# Substitutions in an antibody Fv directed at ribosomal protein uL23

A phenylalanine at the very end of the target chain offered an aromatic ring to the binder, beside a loop glutamate and a neighbouring surface of helix and strand. The target was large ribosomal subunit protein uL23 from Planctomycetota, and the binder was an antibody Fv. All structures and binding outcomes described here were predicted by computation, and none came from an assay.

Target sequence: MHALYIVKKPLVTEKITYGMNEHNQYAFEVDPRASKTEIKKAVEELYNVKVVGVNTQLRKGKHRRLKYGVVTEPLQKRAIVRLAEGSTIELF

Starting Fv: VH: QVQLQESGPGLVKPSETLSLTCTVSGFFSSLYRVHWVRQAPGKGLEWLGVINYDGTYKYNTPFTSRLTISVDTSKNQFSLKLSSVTAADTAVYYCARTITKYFDHWGQGTLVTVSS VL: EIVLTQSPDFQSVTPKEKVTITCRASQSVKGDVHWYQQKPDQSPKLLIKHDDKLASGIPSRFSGSGSGTDFTLTINSLEAEDAATYYCQQLYKGRWTFGQGTKLEIK

In silico complex, binder last:
Amino acid sequence: MHALYIVKKPLVTEKITYGMNEHNQYAFEVDPRASKTEIKKAVEELYNVKVVGVNTQLRKGKHRRLKYGVVTEPLQKRAIVRLAEGSTIELF
Amino acid sequence: QVQLQESGPGLVKPSETLSLTCTVSGFFSSLYRVHWVRQAPGKGLEWLGVINYDGTYKYNTPFTSRLTISVDTSKNQFSLKLSSVTAADTAVYYCARTITKYFDHWGQGTLVTVSS
Amino acid sequence: EIVLTQSPDFQSVTPKEKVTITCRASQSVKGDVHWYQQKPDQSPKLLIKHDDKLASGIPSRFSGSGSGTDFTLTINSLEAEDAATYYCQQLYKGRWTFGQGTKLEIK
């Protein structure tokens, strides 16, 4: 799976910024089908960094009330990626 | 497959606002960041600023008071406005794309001349 | 802020010779340096990424090296089509900067 199809966007919140400062960790929304190994390789290729750990979380889609009923949004997968010492990702 | 194309007026009067649009076509990712880079005739490349898909941006320090970069995601268009222009702003203006650190795609550039 | 200083500013070269262009950063860059080729009246084109990795479609006569503050671009056997201006570039703390450029001409 091509790296640009695996990694969809960086996630930047106050909690995530704390993890970056304290643990050299970065969060991304990723393709729900991507394995930890695929995510590691994609991040290493895109950012030219060394990844030492990947944790993933599946988040259930929200139920949205529409005029004709309720729909469930697609699953979202979040990856928390820890970089080796000396590796960083400039998100801004 | 990815293409960036600059458009806008080629002549701008001093003290007015330079306004350009970059249209992006082809494969899209929200990891992409669009930059504006200019090149005065016979001179080197000068980075002006960057914008993310979500509208967050950063400008090069000398331009913070005059530069506005924006995005219209419904049209895949990125805009540059540079206010209060002088002859020193005459340049070829490029839009260019990064995923992370390097510019992997460039538009063809458009010459903007600042003259009365 | 980081200043990238290229050397030389200009060089007239003979085909098939080896050419070396340097890029010096004013302080150590934690990231890496990237190189661009710009032919007359054309947009820049990515040549080398991450110090030493060839971009897609770039001939193997081009190579890059360096770390810290000192980086080089090498053209092992210069061809006439390599007449162009070359720029190094880096990213530090959300600021993209370019070297001033090195112009190569063919004798």
């Amino acid at each position: 799976m091509h790296a640009l199809y695996i990694v969809k966007k960086p996630l930047v919140t106050e909690k995530i910024t704390y993890g970056m400062n304290e643990h050299n960790q970065y969060a991304f929304e990723v393709d729900p089908r991507a394995s930890k190994t695929e995510i590691k390789k994609a991040v290493e290729e895109l950012y030219n960094v060394k990844v030492v750990g990947v944790n993933t979380q599946l988040r259930k889609g929200k139920h949205r009330r529409l005029k004709y009923g309720v729909v469930t949004e697609p699953l979202q997968k979040r990856a928390i990626v820890r970089l080796a010492e000396g590796s960083t990702i400039e998100l801004f | 497959q990815v293409q960036l194309q600059e458009s806008g007026p080629g002549l701008v009067k001093p003290s007015e606002t330079l306004s350009l649009t970059c249209t992006v076509s082809g494969f899209f990712s929200s990891l992409y960041r669009v930059h504006w880079v200019r090149q005065a005739p016979g001179k080197g490349l000068e980075w002006l600023g960057v914008i993310n898909y979500d509208g967050t941006y950063k400008y090069n320090t000398p331009f913070t008071s005059r530069l506005t970069i924006s995005v219209d995601t419904s049209k895949n268009q990125f805009s540059l406005k540079l206010s209060s222009v002088t002859a020193a702003d005459t340049a070829v203006y490029y839009c260019a794309r990064t995923i992370t650190k390097y510019f992997d795609h460039w538009g063809q550039g458009t010459l903007v001349t600042v003259s009365s | 802020e980081i200043v990238l200083t290229q050397s030389p500013d200009f060089q007239s070269v003979t085909p098939k010779e080896k050419v070396t262009i340097t890029c010096r950063a004013s302080q150590s860059v934690k990231g890496d340096v990237h190189w661009y080729q710009q032919k007359p009246d054309q947009s820049p084109k990515l040549l080398i990424k991450h110090d030493d990795k060839l971009a897609s479609g770039i001939p193997s006569r081009f190579s890059g090296s360096g770390s810290g503050t000192d980086f080089t671009l090498t053209i092992n056997s210069l061809e006439a089509e390599d007449a162009a201006t070359y720029y190094c570039q880096q990213l530090y703390k959300g600021r993209w900067t370019f070297g001033q450029g090195t112009k190569l001409e063919i004798k």

Binder residues carry the label VH or VL, and numbering runs sequentially along each chain rather than by an antibody convention. In the starting model, VH Arg33, Val50 and Asn52 surrounded target Phe92, while VL Leu91, Lys93 and Gly94 met target Glu90. VH Phe27 rested against target Leu4 and Tyr5, and VH Leu31 lay along target Val7 to Lys9. VH Thr100 reached target Leu46 and Tyr47, and VL Asp32 and His50 formed hydrogen bonds with target Asn48. Each step was made on, and compared with, the best design so far, called the baseline.

1. VL Lys93His changed a CDR-L3 residue whose backbone formed a hydrogen bond with target Glu90. The substitution was predicted to be neutral, and the baseline stood. Histidine only grazed Glu90, VH Tyr32 lost its contact with target Leu4, and VL His50 lost its hydrogen bond to target Asn48. The contacts did not explain why these losses cost so little.

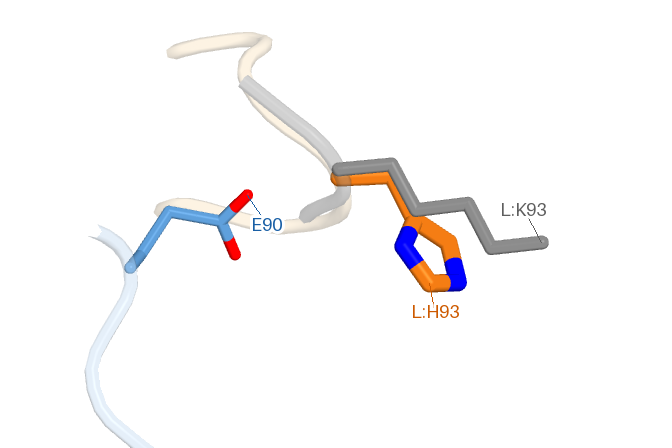
VL Lys93His beside target Glu90, with the old side chain in gray, the new one in orange and the target in blue. The close-ups each come from a single predicted structure, whose polar contacts are dashed; the text goes by what most predictions agree on, which may be fewer bonds.

2. VH Ser30Tyr and VH Lys101Arg were made together. The serine, in CDR-H1, had a hydrogen bond to the backbone of target Lys8, and the lysine, in CDR-H3, just reached target Tyr47. The pair came out ahead in the prediction and entered the baseline. Tyrosine exchanged the hydrogen bond for packing against target Lys9, while arginine bonded to the backbone of target Thr88. A ring can cover the hydrocarbon stem of a lysine, and arginine offers several donors to backbone carbonyls, so either or both could have supplied the gain.

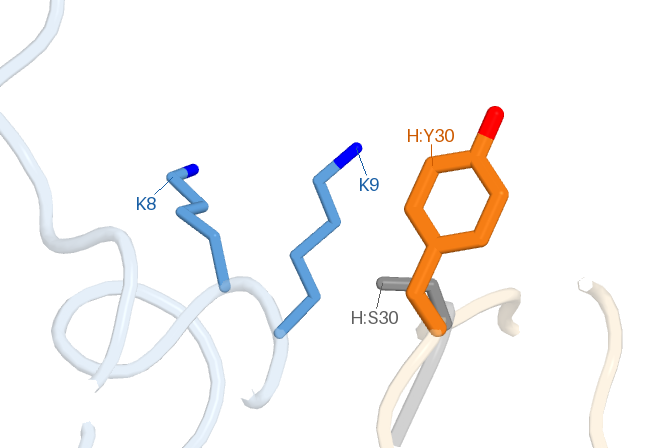
VH Ser30Tyr with target Lys8 and Lys9.

3. VH Lys58Phe replaced a CDR-H2 lysine that lay against target Phe92. It was predicted to be strongly deleterious and was discarded. The Fv could no longer be placed reliably on the target, leaving no new contacts to interpret. Although two aromatic rings often pair well, a rigid ring may have been unable to fit where the flexible, charged lysine had lain.

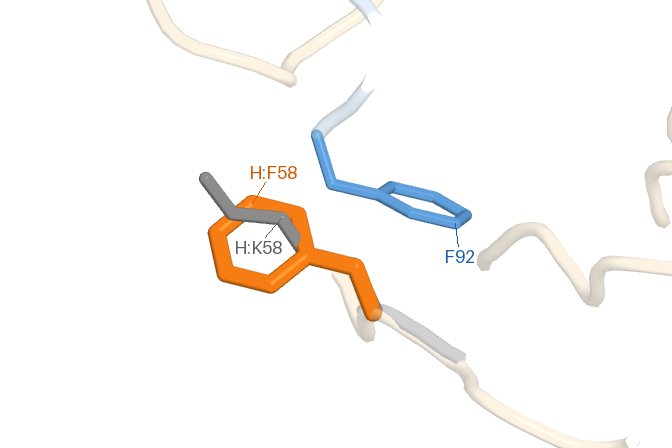
VH Lys58Phe laid onto the earlier design's pose, near target Phe92.

4. In CDR-L2, VL His50Asn altered a residue that both packed against target Asn48 and formed a hydrogen bond with it. This step came out level in the prediction, so histidine stayed. Asparagine kept the packing without the bond, which suggested that this bond contributed little. Exposed polar groups can often bond to water about as well as to each other.

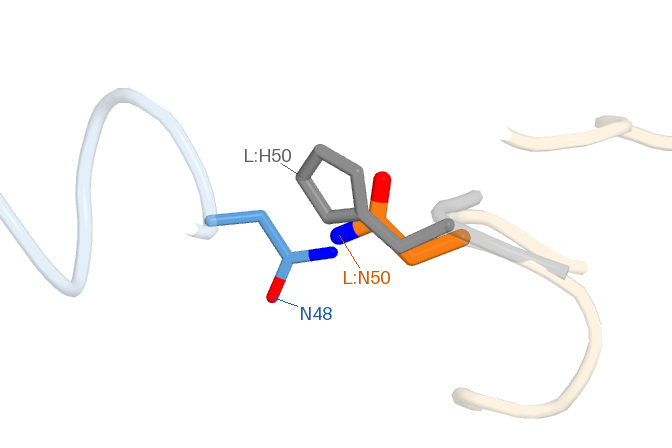
VL His50Asn next to target Asn48.

5. VL Lys30His exchanged a CDR-L1 residue that had only a glancing contact with target Gly86. The change was predicted to be harmless but brought no advantage and was not kept. Histidine found no lasting partner on the target, as might be expected at the rim of an interface.

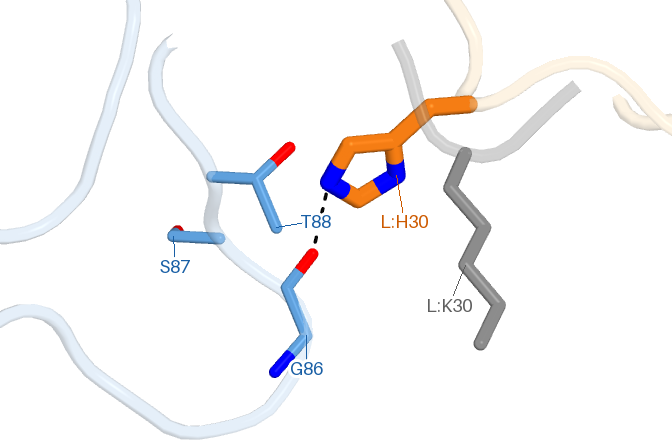
VL Lys30His with target Gly86, Ser87 and Thr88.

6. Two arginines were introduced by VH Ser29Arg and VL Gly94Arg. The CDR-H1 serine had brushed target Leu4 and Lys8, and the CDR-L3 glycine had bonded through its backbone to target Glu90. The variant came out far behind in the prediction and was dropped. No dependable binding arrangement emerged. Added positive charge near target Lys8 or crowding at the glycine position could have been responsible, but this step could not separate the two.

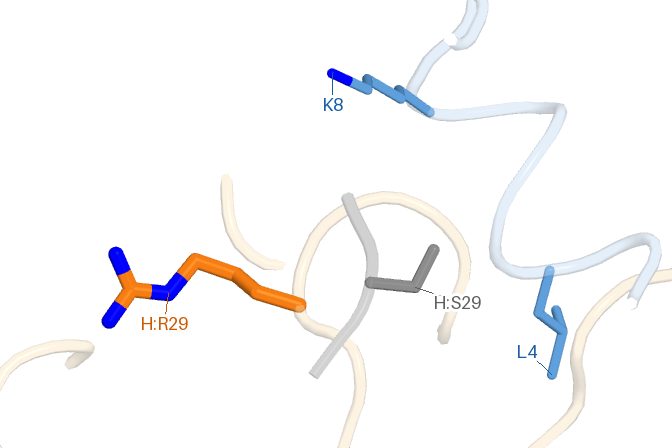
VH Ser29Arg near target Leu4 and Lys8.

7. VL Tyr92Asn removed a CDR-L3 ring that made no consistent contact with the target. Its predicted effect was neutral, and the baseline was unchanged. Asparagine was equally unengaged. Belonging to a binding loop evidently did not make this side chain part of the interface, even though both adjacent residues met target Glu90.

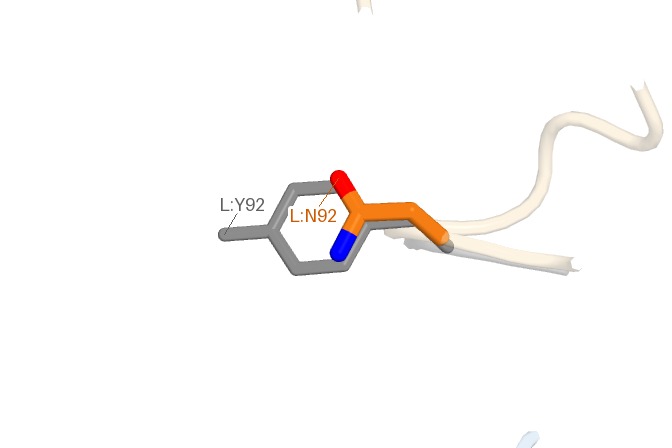
VL Tyr92Asn, with no target residue near enough to be drawn.

8. VH Tyr30Trp enlarged the ring that had rested against target Lys9 since step 2. Tryptophan came out neither ahead nor behind in the prediction, and tyrosine was retained. The larger ring lay against the same lysine and gained no further partner, so tyrosine probably already covered the useful surface.

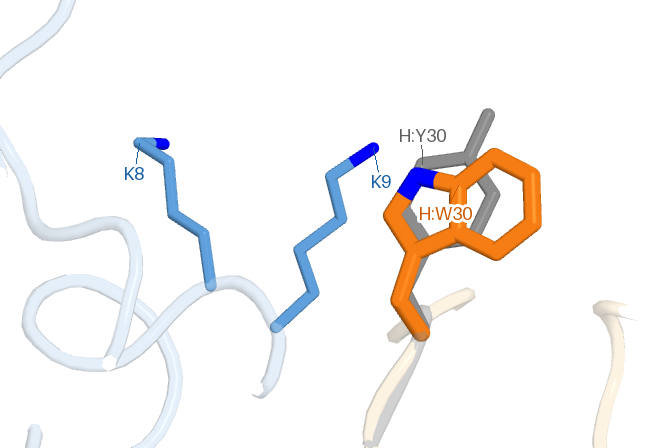
VH Tyr30Trp alongside target Lys8 and Lys9.

9. VH Arg33Gln shortened a CDR-H1 side chain that lay against target Phe92 and donated hydrogen bonds to the backbone of target Glu90 and Leu91. The substitution was predicted to be strongly beneficial and was carried forward. Glutamine itself only skimmed Phe92, but VH Asn52 gained a hydrogen bond to that residue's backbone, while VL His50 lost its bond to target Asn48. Removing the long, charged arginine may have let the target's tail settle better against CDR-H2, or avoided the cost of drawing a charge out of water. A well-connected residue was thus not necessarily the best occupant of its position.

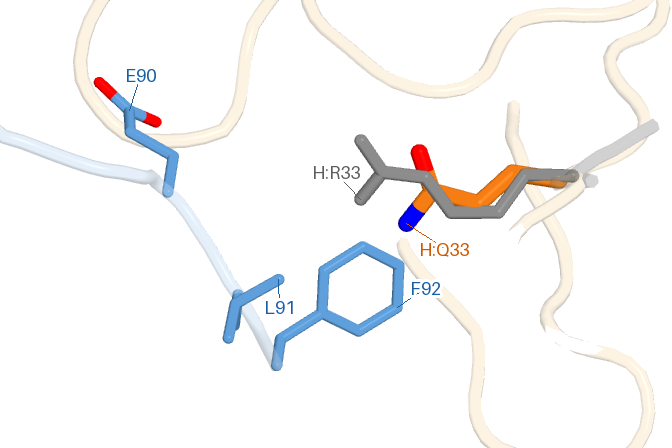
VH Arg33Gln with target Glu90, Leu91 and Phe92.

10. VH Thr56Met and VH Tyr57Phe changed adjacent CDR-H2 residues, each in marginal contact with target Phe92. Together they were predicted to be harmful, and neither was kept. Methionine packed against Phe92 and the new phenylalanine remained peripheral, but the bond from VH Asn52 to the target backbone disappeared. That loss may have outweighed the added packing, although neither substitution could be blamed individually.

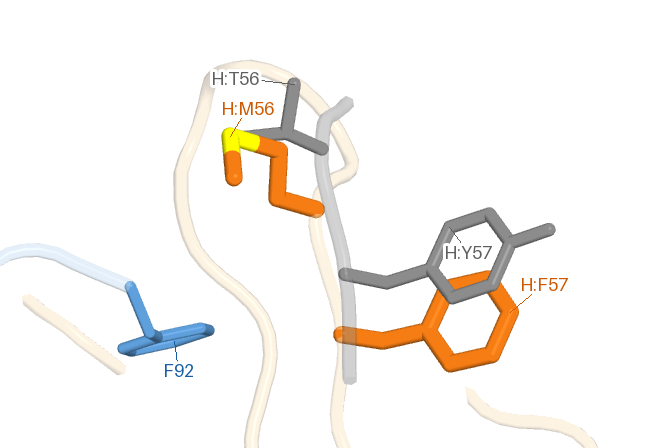
VH Thr56Met and VH Tyr57Phe beside target Phe92.

11. VH Thr100Phe put a ring into CDR-H3 where threonine lay against target Tyr47. It came out behind in the prediction, so threonine remained. Phenylalanine still met Tyr47, but contacts shifted around the target's tail. VH Asn52 moved its hydrogen bond from the backbone of target Phe92 to that of target Leu91, VH Gln33 and VL Trp96 gained packing with Phe92, and VL Leu91 lost its packing with target Glu90. The extra bulk appeared to have nudged the interface into a less favorable fit.

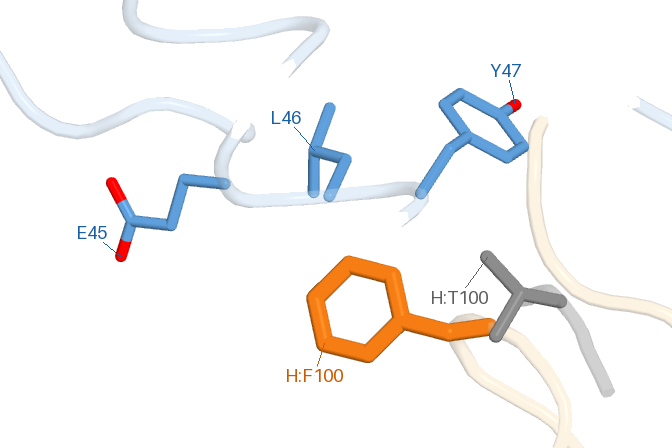
VH Thr100Phe with target Glu45, Leu46 and Tyr47.

12. VH Thr100Ser and VL Leu91Val trimmed side chains that rested against target Tyr47 and Glu90, respectively. The combination was predicted to be neutral and was not adopted. Both smaller residues kept their partners. Elsewhere, VH Leu31 traded target Pro10 for target Phe28, and VL Lys93 lost its backbone bond to Glu90. A modest loss of volume seemed tolerable at these positions, at least in combination.

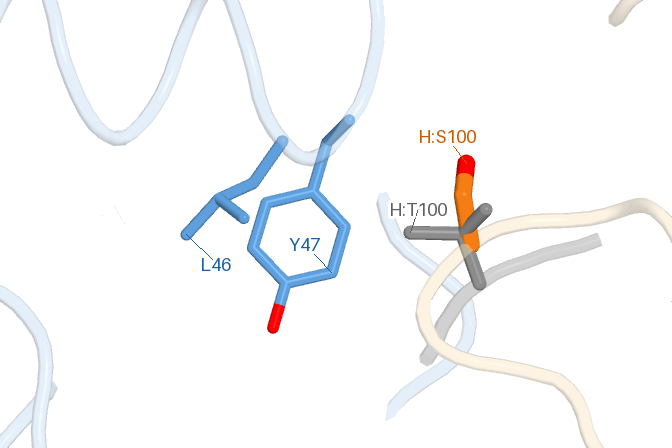
VH Thr100Ser near target Leu46 and Tyr47.

13. VH Thr100Asp placed a negative charge at the same threonine, next to target Tyr47. The variant drew level with the baseline in the prediction and did not replace it. Aspartate preserved the contact with Tyr47. Taken with the serine and phenylalanine variants, this suggested that size mattered more here than charge.

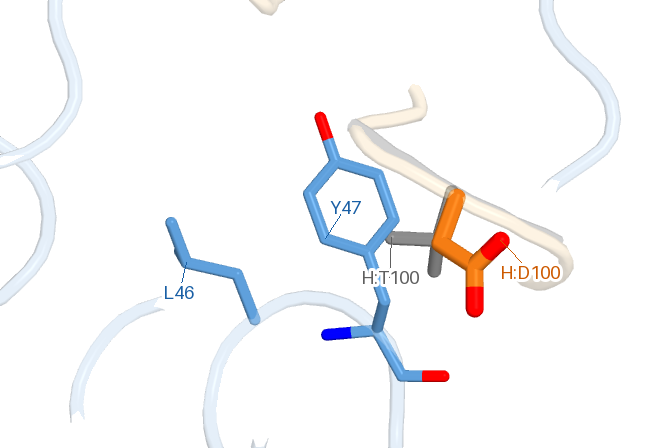
VH Thr100Asp near target Leu46 and Tyr47.

14. VH Thr56Arg lengthened a CDR-H2 residue that scarcely reached target Phe92. It was predicted to be neither helpful nor harmful, and the baseline held. Arginine packed against target Val12 and Phe92 and bonded to the Phe92 backbone, and VH Gln33 also gained packing with that residue. The cost of immobilizing and partly desolvating a long, charged side chain may have cancelled these additions.

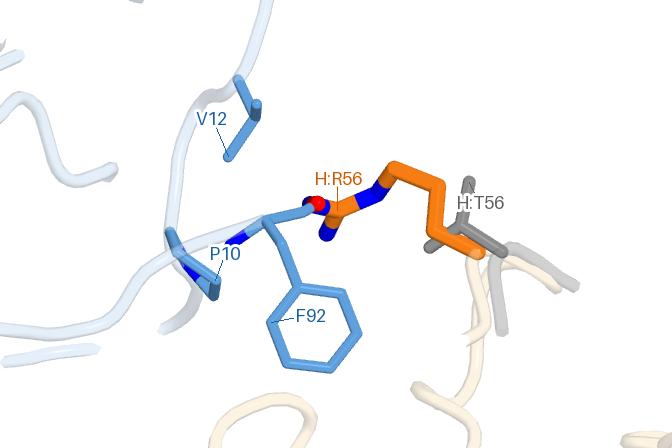
VH Thr56Arg with target Pro10, Val12 and Phe92.

15. VH Leu31Asp substituted a carboxylate for the CDR-H1 leucine that lay across target Val7, Lys8, Lys9 and Pro10. This was predicted to be severely harmful and was rejected. The model gave no trustworthy placement of the Fv. Despite the nearby lysines, the position probably faced a largely nonpolar surface, where aspartate would have shed water without finding a compensating partner.

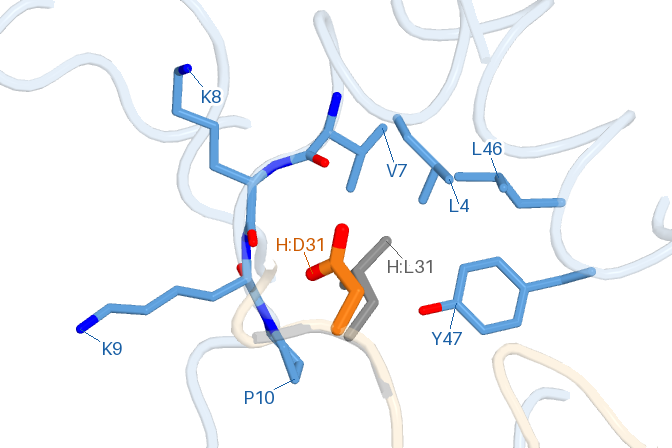
VH Leu31Asp laid onto the earlier design's pose, among target residues including Val7, Lys8, Lys9 and Pro10.

16. VL Leu91Asn and VL Gly94Tyr altered two CDR-L3 contacts with target Glu90, the leucine's packing and the glycine's backbone hydrogen bond. The pair was predicted to be neutral and was set aside. Asparagine retained only a faint contact with Glu90, whereas tyrosine spread over target Glu90, Leu91 and Phe92 and bonded to the backbone of target Leu91. VH Leu31 also lost its packing with target Pro10. Gains and losses may have balanced, and in this combination a large residue could be accommodated in place of the glycine.

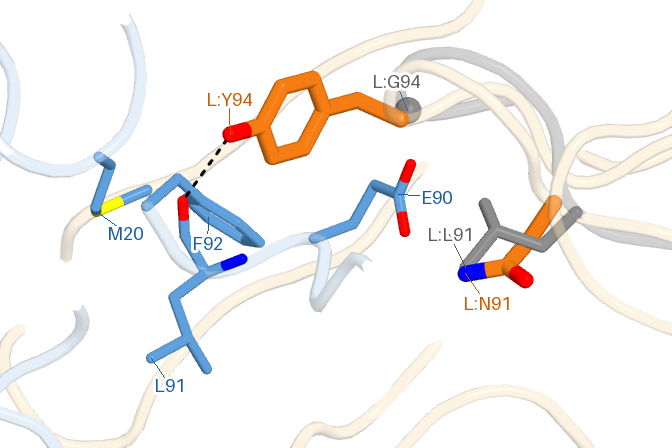
VL Gly94Tyr and VL Leu91Asn with target Met20, Glu90, Leu91 and Phe92.

17. VH Leu31Val put a shorter, branched hydrocarbon in place of the leucine spanning target Val7 to Pro10. Valine came out ahead in the prediction and joined the baseline. It packed only against Val7, but VH Gln33 gained packing with target Phe92, and VL His50 recovered its hydrogen bond to target Asn48. Unlike aspartate, valine kept the position nonpolar, and its smaller size may have allowed the rest of the Fv to seat better.

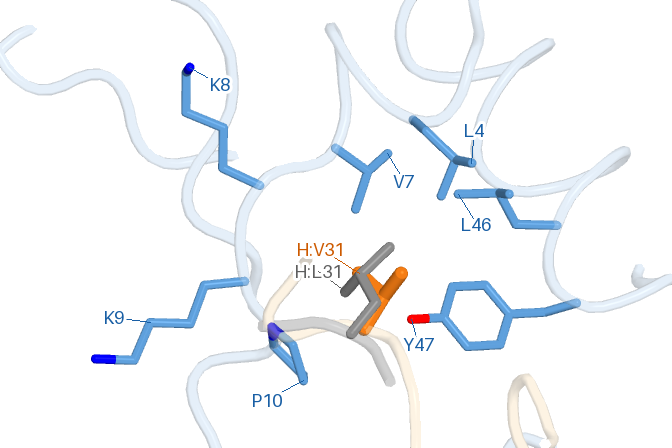
VH Leu31Val among target Leu4, Val7 to Pro10, Leu46 and Tyr47.

18. VL Gly94Lys added a long, positive side chain where the glycine backbone bonded to target Glu90. The substitution was predicted to be highly deleterious, and glycine was kept. Lysine lay against target Phe92 instead of pairing with the glutamate. The backbone bond to Glu90 was gone, as was the bond from VH Asn52 to the Phe92 backbone. Since tyrosine had been tolerated in step 16, bulk alone was an unlikely explanation. A flexible cation may have disturbed the target's tail, which would also fit the arginine-containing pair of step 6.

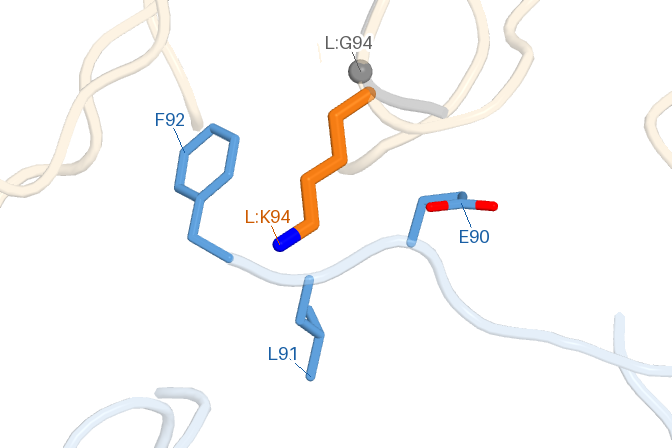
VL Gly94Lys with target Glu90, Leu91 and Phe92.

The best design was the baseline established in step 17, carrying VH Ser30Tyr, Leu31Val, Arg33Gln and Lys101Arg with an unchanged VL. It came out far ahead of the starting Fv in the prediction, and its interface was modelled with confidence.

Final Fv: VH: QVQLQESGPGLVKPSETLSLTCTVSGFFSYVYQVHWVRQAPGKGLEWLGVINYDGTYKYNTPFTSRLTISVDTSKNQFSLKLSSVTAADTAVYYCARTITRYFDHWGQGTLVTVSS VL: EIVLTQSPDFQSVTPKEKVTITCRASQSVKGDVHWYQQKPDQSPKLLIKHDDKLASGIPSRFSGSGSGTDFTLTINSLEAEDAATYYCQQLYKGRWTFGQGTKLEIK

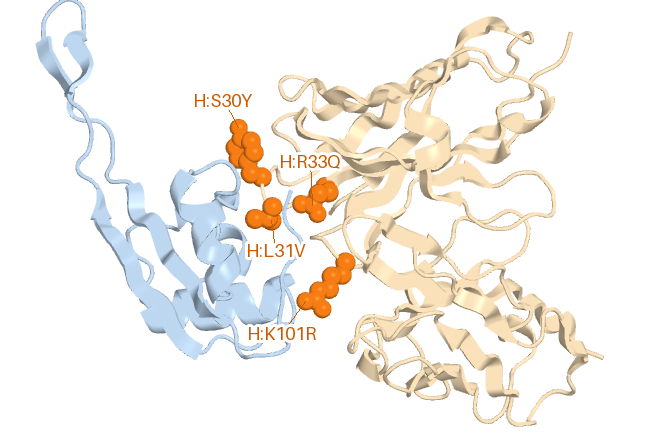
The whole final complex, with the target in pale blue, the binder in pale orange and the side chains that differ from the start as orange spheres.

The predictions favored a binder that enclosed the target's tail. VH Gln33, Val50, Asn52 and Lys58 surrounded target Phe92, with glutamine much preferred to arginine at VH 33 and lysine to phenylalanine at VH 58. The hydrogen bond from VH Asn52 to the Phe92 backbone appeared with the largest predicted gain, and the variants seen to lose it fell behind. Target Glu90 was held by VL Leu91 and the backbone of VL Lys93 and Gly94.

Across the rest of the site, the predictions favored a compact nonpolar residue at VH 31 against target Val7 and a small residue at VH 100. Tyrosine at VH 30, against target Lys9, and arginine at VH 101, finally bonded to the backbone of target Tyr47 and Thr88, were favored as a pair, and tryptophan served about as well as that tyrosine. VL 50 accepted histidine or asparagine beside target Asn48. VH Phe27, Tyr32 and Ile99 covered the target's helical residues, although their preferences went untested. The substitutions to avoid, by prediction, were aspartate at VH 31, phenylalanine at VH 58 or VH 100, and lysine, possibly also arginine, at VL 94. Additional contacts alone were a poor guide, since both single substitutions that improved predicted binding made a side chain smaller.